# Shaping a helical minibinder against carbon monoxide dehydrogenase

The target, carbon monoxide dehydrogenase from Kiloniella (possibly a single domain): MEMTGRYIINAPKDKVWTAMNDPQVLKQAIPRCDEAIRHTDTEFTAVFSFKLGFIKPRLESLISLSDINAPNSYVMTAEGKGKLAGLAKGRADVTLHAQENNKTLLEFHASGDMQGTIAEMASKLVTKTAQKLADDFFTRFDEVVSKEA

The starting design, a 92-residue minibinder: SSQLFFLALMMPVFLAYIVLDQAKEEYREEIEEEIAKEGVDPDDEKKVEKVVKKVLNKHFDKIEKRYEKVVEELGEDFDEAFENWAEAFLNQ

In silico complex, binder last:
């Protein structure tokens, strides 16, 4: 499964980079993040709980940053833990390009490595929603970073 | 932040696996009945997996609606997290 996106952000590249690489920990930013453990400057484990019918499963993921070339590009990976171990792994390559009029072109290429019996069914579930969620994120991100301080 | 972006991208994928895993348990008895009906050796993992897929596909509409509800509910939490980040970022 692969996804790409291209977004014009109405802010200079250095500001976009700072906002994308804001050091805030997931737990502080997400009220339902039960646990966020910083292993290194570039590696975190995040745990979320959510309701699914009568049960409340836990989602555990290892999130890593690599190939950081500030303020231009980086790679982010996520790997499921627990029941997700070896089944779901994601990667996103993010690149920023300076544009005219103090704007920034943000490009990403994301891929998911989906394994196991149910990978095809999981892909069917995801196809309808993933691009919209990315588009919504960057629309809102643009609104925030385009504001003058 | 990148963490919020990555959550927007990857959480739907992880949730799909979790929802389907729970569906396997929900329909466990039907899966076991189909294994017996088809004469599948329970130790033949590939054939068992095909039966699991067959049974879950029969119920896919219900599984999909449950998935969409979970994504929507988590989206509400994501919205709150995004606003918290935005406030902190703009106040720097």
């Amino acid at each position: 499964m692969e996804m790409t996106g291209r977004y014009i952000i109405n802010a200079p590249k250095d500001k976009v980079w700072t906002a994308m690489n804001d050091p805030q920990v997931l737990k502080q930013a997400i009220p339902r993040c039960d646990e966020a453990i910083r292993h290194t400057d570039t590696e975190f484990t995040a745990v979320f709980s959510f309701k699914l019918g009568f049960i409340k499963p836990r989602l555990e993921s290892l999130i890593s940053l690599s190939d950081i070339n500030a303020p231009n590009s980086y790679v982010m990976t996520a790997e499921g833990k627990g029941k997700l171990a070896g089944l779901a792994k994601g990667r996103a390559d993010v690149t920023l390009h300076a544009q005219e009029n103090n704007k920034t072109l943000l490009e990403f290429h994301a891929s998911g490595d989906m394994q196991g019996t149910i990978a095809e069914m999981a892909s069917k579930l995801v196809t309808k929603t993933a691009q919209k969620l990315a588009d919504d994120f960057f629309t809102r991100f643009d609104e925030v970073v385009s504001k003058e301080a | 932040s990148s963490q919020l972006f990555f959550l927007a991208l990857m959480m739907p994928v992880f949730l799909a696996y979790i929802v389907l895993d729970q569906a396997k348990e929900e329909y466990r008895e039907e899966i076991e009945e189909e294994i017996a009906k088809e004469g599948v050796d329970p130790d033949d993992e590939k054939k068992v997996e095909k039966v699991v897929k067959k049974v879950l596909n029969k119920h896919f509409d219900k599984i999909e609606k449950r998935y969409e509800k979970v994504v929507e509910e988590l989206g509400e939490d994501f919205d709150e997290a995004f606003e918290n980040w935005a406030e902190a970022f703009l106040n720097q």

The site was a largely hydrophobic groove between the target's sheet and helices, edged by charged residues. The binder's helix 1 lay in the groove, and helix 2 ran along its rim. All structures and binding effects here were computed, not measured.

Each mutant was built on and compared with the best binder so far, called the parent sequence.

## Helix 1 and its flanks

The first mutant combined V13N and A81G. Val13 in helix 1 had touched the target's Val126, and Ala81 in helix 2 its Ile30. The model expected binding to fall, and the pair was dropped. Asn13 reached the target's Met114 and Val126, while Gly81 made a backbone hydrogen bond to its Ala29. Burying an amide may have been costly, as may putting flexible glycine in a helix.

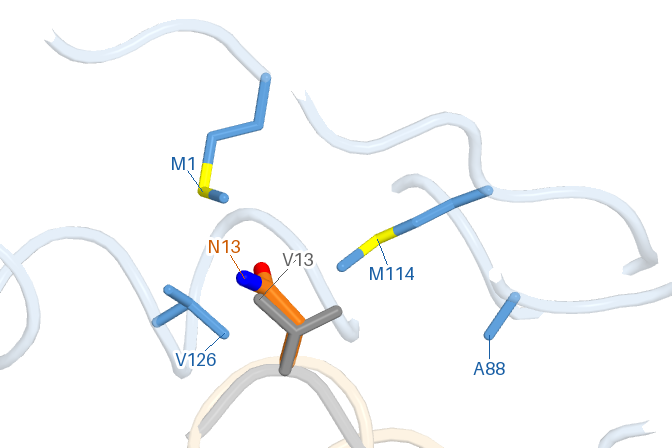
V13N near the target's Met114 and Val126, with the old side chain gray, the new one orange and target residues blue. The close-ups each come from a single predicted structure, whose polar contacts are dashed; the text follows the consensus of the predictions, so the two can differ.

Next came S2F, V19F and Q92W. Ser2 had hydrogen-bonded to the target's Tyr74 and Met20 backbone, Val19 had leaned on its Leu52, and Gln92 had grazed its Asp22. Our model estimated that binding diminished sharply, so the parent stayed. Phe2 reached the target's Val94 and Phe138 but gave up serine's side-chain hydrogen bonds, a plausible source of the loss. Phe19 still touched the same leucine, and Trp92 found no lasting partner.

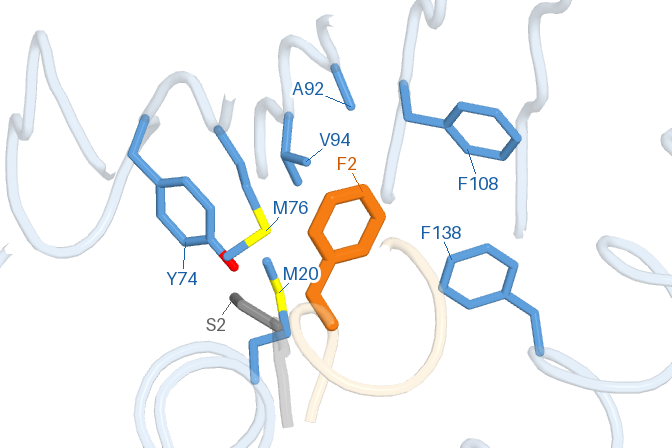
S2F among the target's Met20, Tyr74, Val94 and Phe138.

F5L, Y17F and L90E followed. Phe5 had sat against the target's Phe108, Phe137 and Phe138, and Leu90 against its Val144 and Lys147. Tyr17 had nestled among the target's Leu84, Leu87, Met114 and Ile118, hydrogen-bonding to its backbone at Leu87 and Gln115. Per the model, recognition probably stayed intact, and the parent was retained. Leu5 remained in an aromatic pocket, and Glu90 formed a salt bridge with the target's Lys147. Phe17 lost the hydrogen bonds but kept most of the packing, suggesting that the ring mattered more than the hydroxyl.

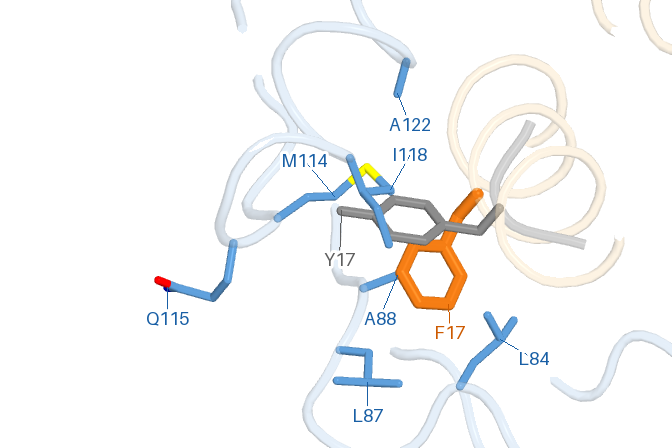
Y17F beside the target's Leu87, Met114, Gln115 and Ile118.

E49D, V70F and F89L all lay in helix 2. Glu49 had hydrogen-bonded to the target's Thr117, Val70 had touched its Phe50, and Phe89 had covered its Lys15, Ala19 and Val145. The predicted outcome was no real change, and none was adopted. Asp49 preserved the hydrogen bond, while Phe70 shifted to the target's Lys51 and Leu52, and Leu89 to its Glu148. These rim positions seemed able to swap partners cheaply.

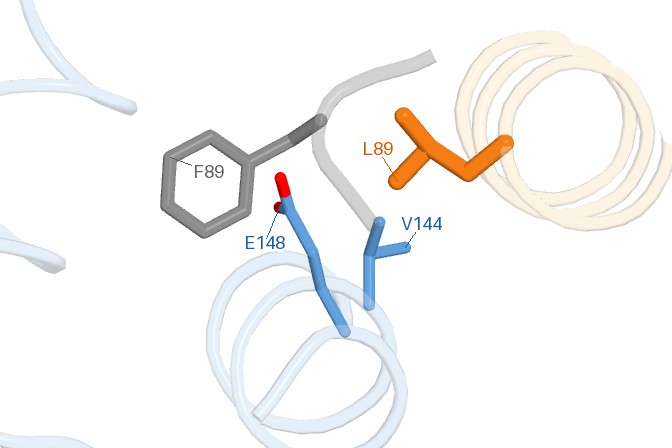
F89L near the target's Val144 and Glu148, with the old binder laid onto the new pose.

Another mutant carried F5V, Y17L and E64W. Phe5 and Tyr17 had filled the pockets just described, and Glu64 had touched the target's Leu125 and paired with its Lys128. For this trio, the model expected binding to fall, and it was discarded. Val5 touched only the target's Met76 and Phe137, Leu17 only its Met114, and Trp64 lost the salt bridge. Underfilled pockets were a likely cause, though neither could be blamed alone.

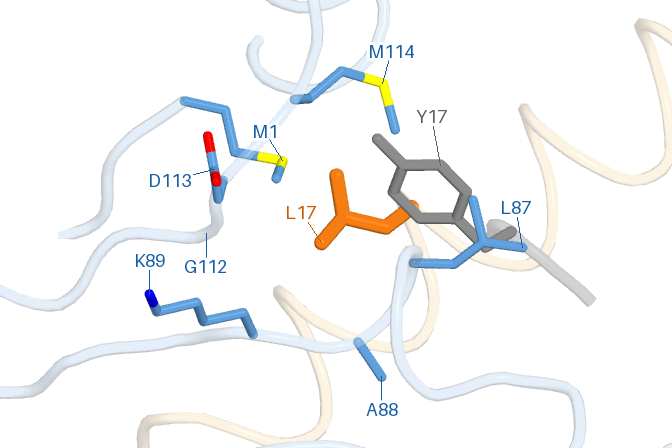
Y17L near the target's Leu87, Ala88 and Met114.

## The polar rim and the groove floor

E49A, K53R and D79N altered charged residues in helix 2, which had engaged the target's Thr117, Glu120 and Arg140, respectively. Our model estimated that binding did not change, so the parent stood. Ala49 kept only a packing contact, Arg53 hydrogen-bonded to the target's Thr117 backbone, and Asn79 to its Arg140. The lost salt bridges may have been worth little, since water competes well for charges at an edge.

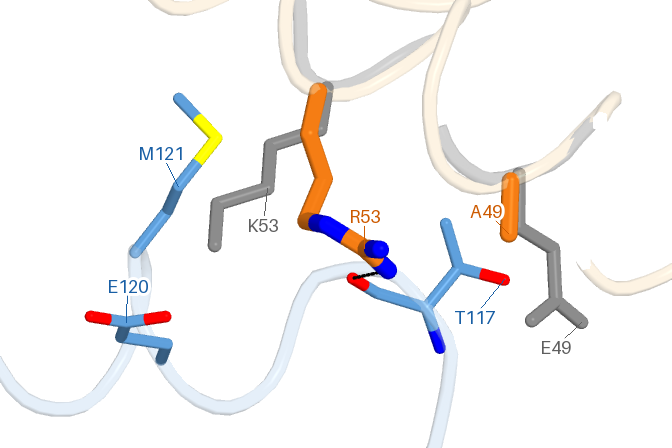
K53R and E49A near the target's Thr117, Glu120 and Met121.

Back in helix 1 came M10L and P12L. Met10 had rested on the target's sheet at Ala78 and Gly90, and Pro12 on its Leu133. Per the model, recognition was probably unaffected, and the pair was set aside. Leu12 added the target's Thr129 and Ala130, while Leu10 kept only its Ala78. A gain at one position may have offset a loss at the other.

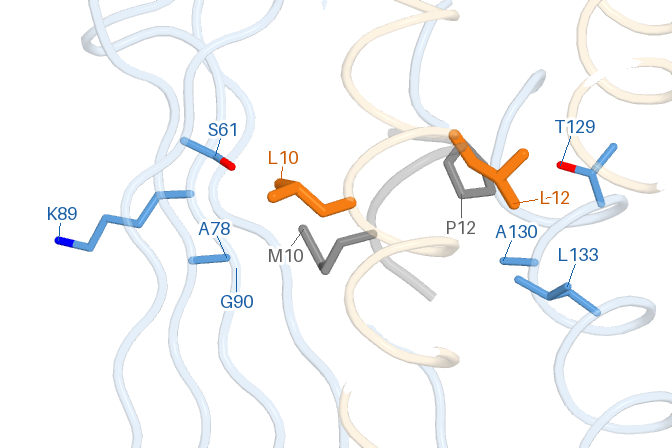
P12L and M10L with the target's Ala78, Gly90, Thr129, Ala130 and Leu133.

F5L and P12L then returned with F6M. Phe5 had occupied the aromatic pocket, Pro12 had touched the target's Leu133, and Phe6 had lain on its Met76, Thr77, Ala78 and Ala92. The outcome was a predicted gain in binding, and this became the parent sequence. Leu5 kept its aromatic partners, Leu12 again spread onto the target's Thr129 and Ala130, and Met6 reached its Ile63 and Arg91. Flexible methionine may have fitted the sheet better, and leucine suits a helix better than proline. F6M was the only new ingredient, but it was never tested alone.

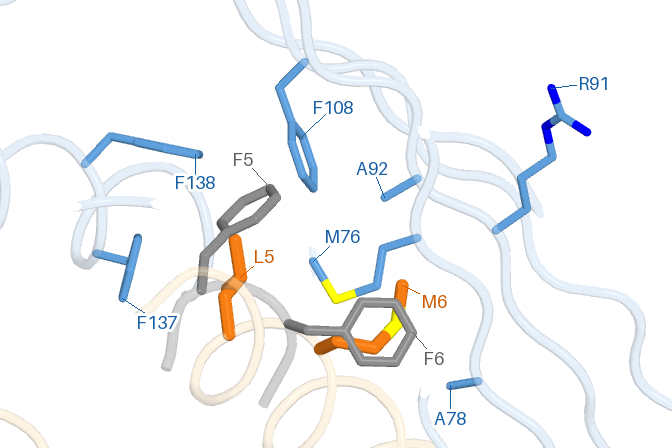
F6M and F5L with the target's Met76, Ala78, Arg91, Phe108 and Phe137.

Q22E and D77E came next. Gln22 in helix 1 had brushed the target's Leu52 and Ile55, and Asp77 in helix 2 had formed a salt bridge with its Arg32. The model expected binding to hold, and neither was kept. Both glutamates made only glancing contact, but the binder's Glu80 picked up the arginine, perhaps compensating.

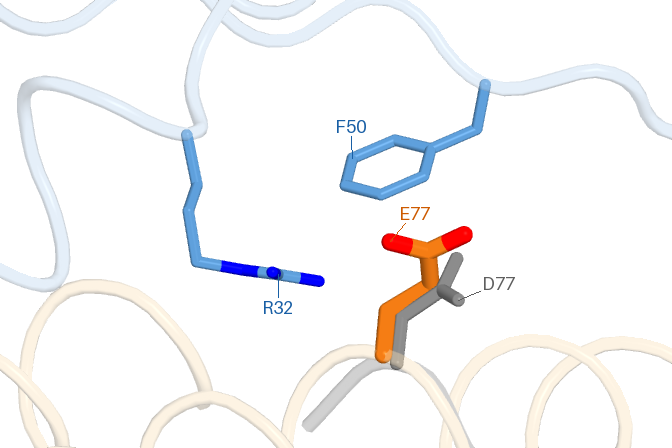
D77E near the target's Arg32 and Phe50.

In helix 2, I63L and E83R replaced an isoleucine that skimmed the target's Leu125 and a glutamate paired with its Arg140. Our model estimated no real effect on binding, leaving the parent in place. Leu63 stayed marginal, while Arg83 put a positive charge near the target's arginine. Tolerance of that reversal suggested that the original salt bridge contributed little.

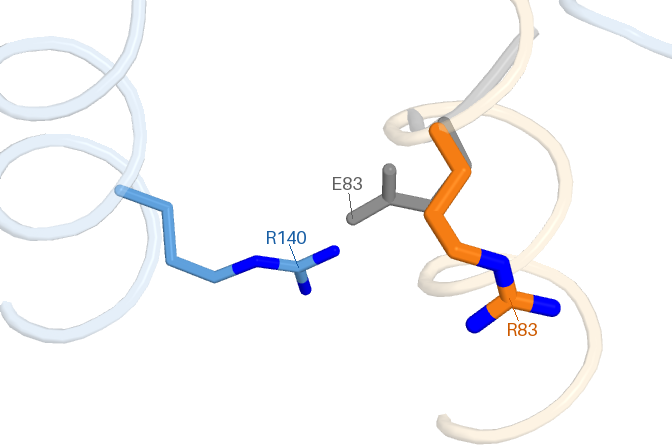
E83R beside the target's Arg140.

## The binder's ends and the sheet-facing side

S1K and S2M changed the N-terminus. Ser1 had made backbone hydrogen bonds to the target's Ala19 and Met20, and Ser2 had bonded to its Met20 and Tyr74. Per the model, recognition was probably severely impaired, and the mutant was rejected. Lys1 lost the alanine bond and lay against the target's Met20 and Phe137, an awkward setting for a charge. Met2 reached the target's Val94, Phe108 and Phe138, but as with Phe2, extra packing apparently could not replace serine's fit.

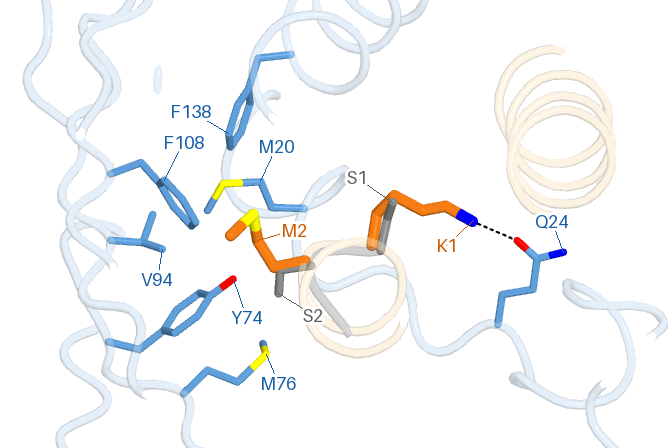
S2M and S1K near the target's Met20, Tyr74, Phe108 and Phe138.

E64Q, W85H and A86E followed in helix 2. Glu64 had touched the target's Leu125, and Ala86 its Val144. Trp85 had spanned the target's Ala19, Val25, Ala29, Phe141 and Val144, hydrogen-bonding to its Asp22. The predicted outcome was a loss of binding, so these were dropped. Gln64 and Glu86 kept their partners, but His85 touched only the target's Val25. Losing the broad indole surface was the likeliest explanation.

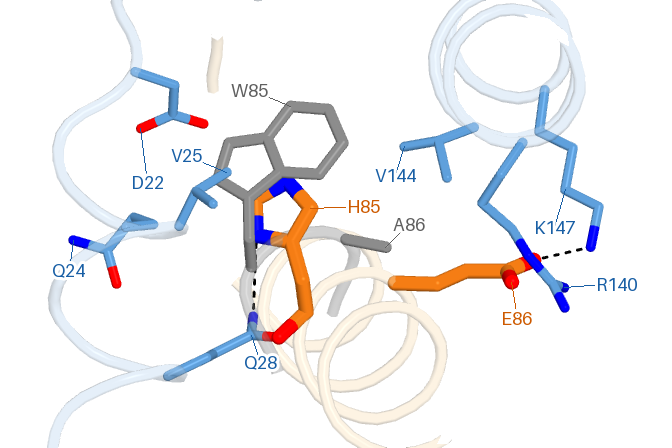
W85H and A86E near the target's Asp22, Val25 and Val144.

F14L and I18Q sat a turn apart in helix 1. Phe14 had contacted the target's Phe50, Pro57, Arg58, Leu59 and Leu84, and Ile18 its Leu52 and Pro57. The model expected binding to rise, making this the new parent sequence. Leu14 settled against the target's Leu59, Gly80 and Leu84, while Gln18 kept only its Pro57. The binder's Met6 and Leu9 gained contacts with the sheet, so the helix may have seated better, though neither mutation was isolated.

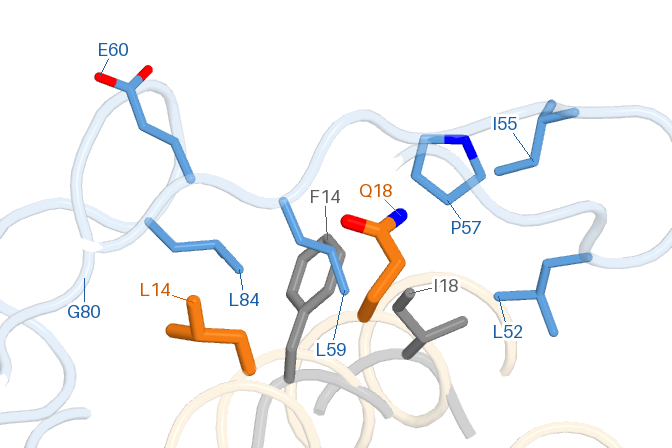
F14L and I18Q near the target's Pro57, Leu59, Gly80 and Leu84.

S2M was then paired with M10L. Ser2 had retained its hydrogen bonds, and Met10 had stretched across the target's Ser61, Ala78, Glu79, Ala88 and Lys89. Our model estimated that binding diminished, and the parent stayed. Met2 again traded side-chain hydrogen bonds for packing, while Leu10 touched only the target's Leu59 and Ala78. M10L had appeared in a neutral mutant earlier, which pointed toward position 2 without settling the matter.

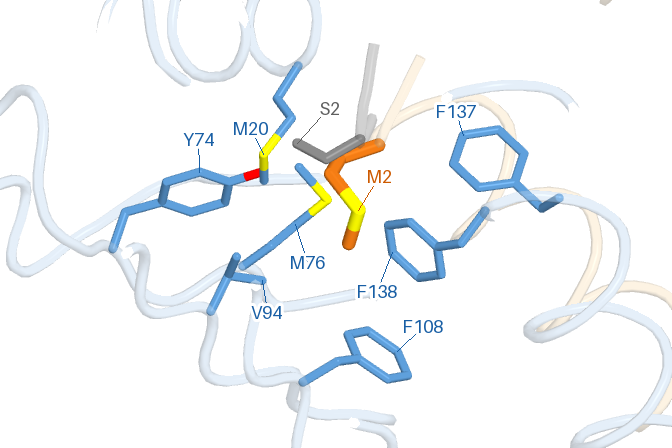
S2M among the target's Met20, Tyr74, Met76 and Phe138.

## Around the groove's edges

A8R, V70L and F89W changed residues that had touched the target's Leu133, Phe50 and the patch around Ala19, respectively. Per the model, recognition probably remained intact, and nothing was carried forward. Arg8 kept its leucine contact but neared the target's Arg140, Leu70 moved to its Leu52 and Ile55, and Trp89 covered much the same patch. The binder's positions 70 and 89 again looked permissive.

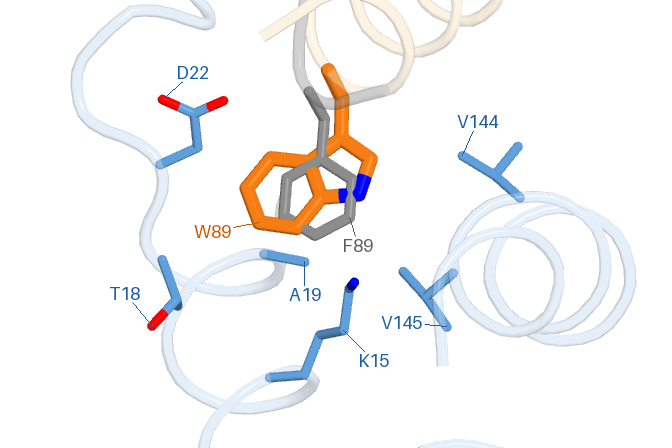
F89W beside the target's Lys15, Thr18, Ala19 and Val144.

Next were Q3S, N57V and D77W. Gln3 had hydrogen-bonded to the target's Arg38, Asn57 had touched its Met121, and Asp77 had paired with its Arg32. The predicted outcome was essentially unchanged binding, so the parent stood. Ser3 lost the hydrogen bond and Val57 hardly reached the target, while Trp77 spread over its Ile30, Pro31, Phe48 and Phe50. That new packing may have balanced the losses.

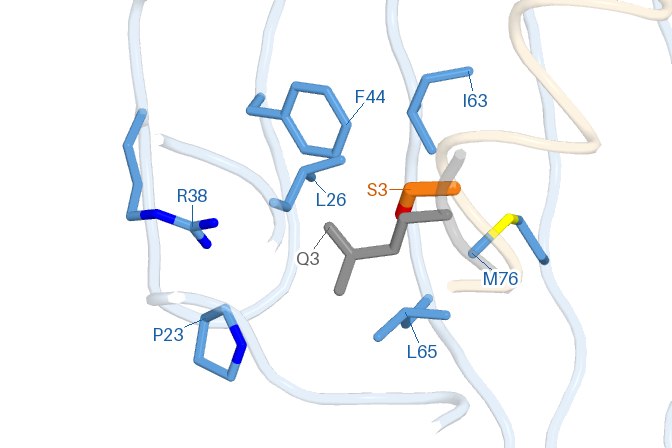
Q3S near the target's Leu26, Arg38 and Phe44.

I35V and D77L altered a helix 1 residue with no lasting target contact and the aspartate paired with the target's Arg32. The model expected binding to hold, and neither was adopted. Val35 stayed clear of the target, while Leu77 rested on its Arg32 and Phe50. Once more, that salt bridge seemed replaceable.

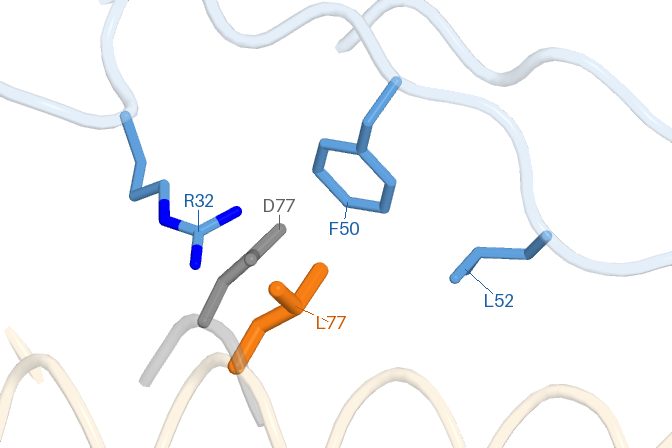
D77L beside the target's Arg32 and Phe50.

## What this target wants

The best design carried F5L, F6M, P12L, F14L and I18Q. It was predicted to bind far better than the start, with a confidently modelled interface.

Its sequence: SSQLLMLALMMLVLLAYQVLDQAKEEYREEIEEEIAKEGVDPDDEKKVEKVVKKVLNKHFDKIEKRYEKVVEELGEDFDEAFENWAEAFLNQ

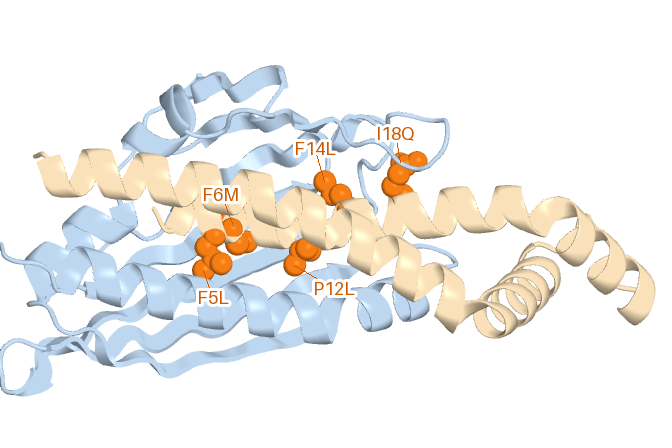
The final complex, with the target pale blue, the binder pale orange and side chains that differ from the start as orange spheres.

The predictions favored a groove-filling helix with flexible, medium-sized hydrophobic side chains: leucine at binder positions 5, 12 and 14, and methionine at 6 against the target's sheet. Glutamine suited position 18 alongside Leu14. Because mutations came in groups, these preferences were inferences.

They also favored keeping a small hydrogen-bonding serine at binder position 2, hydrophobic valine at 13, an aromatic ring at 17 beside the target's Leu87 and Ile118, and tryptophan at 85 against its Phe141 and Val144. Rim salt bridges and binder positions 70, 77 and 89 were forgiving, but varying them brought no predicted gain. The changes to avoid were bulk at the N-terminus, a polar residue at 13, and side chains too small for the pockets at 5, 17 and 85.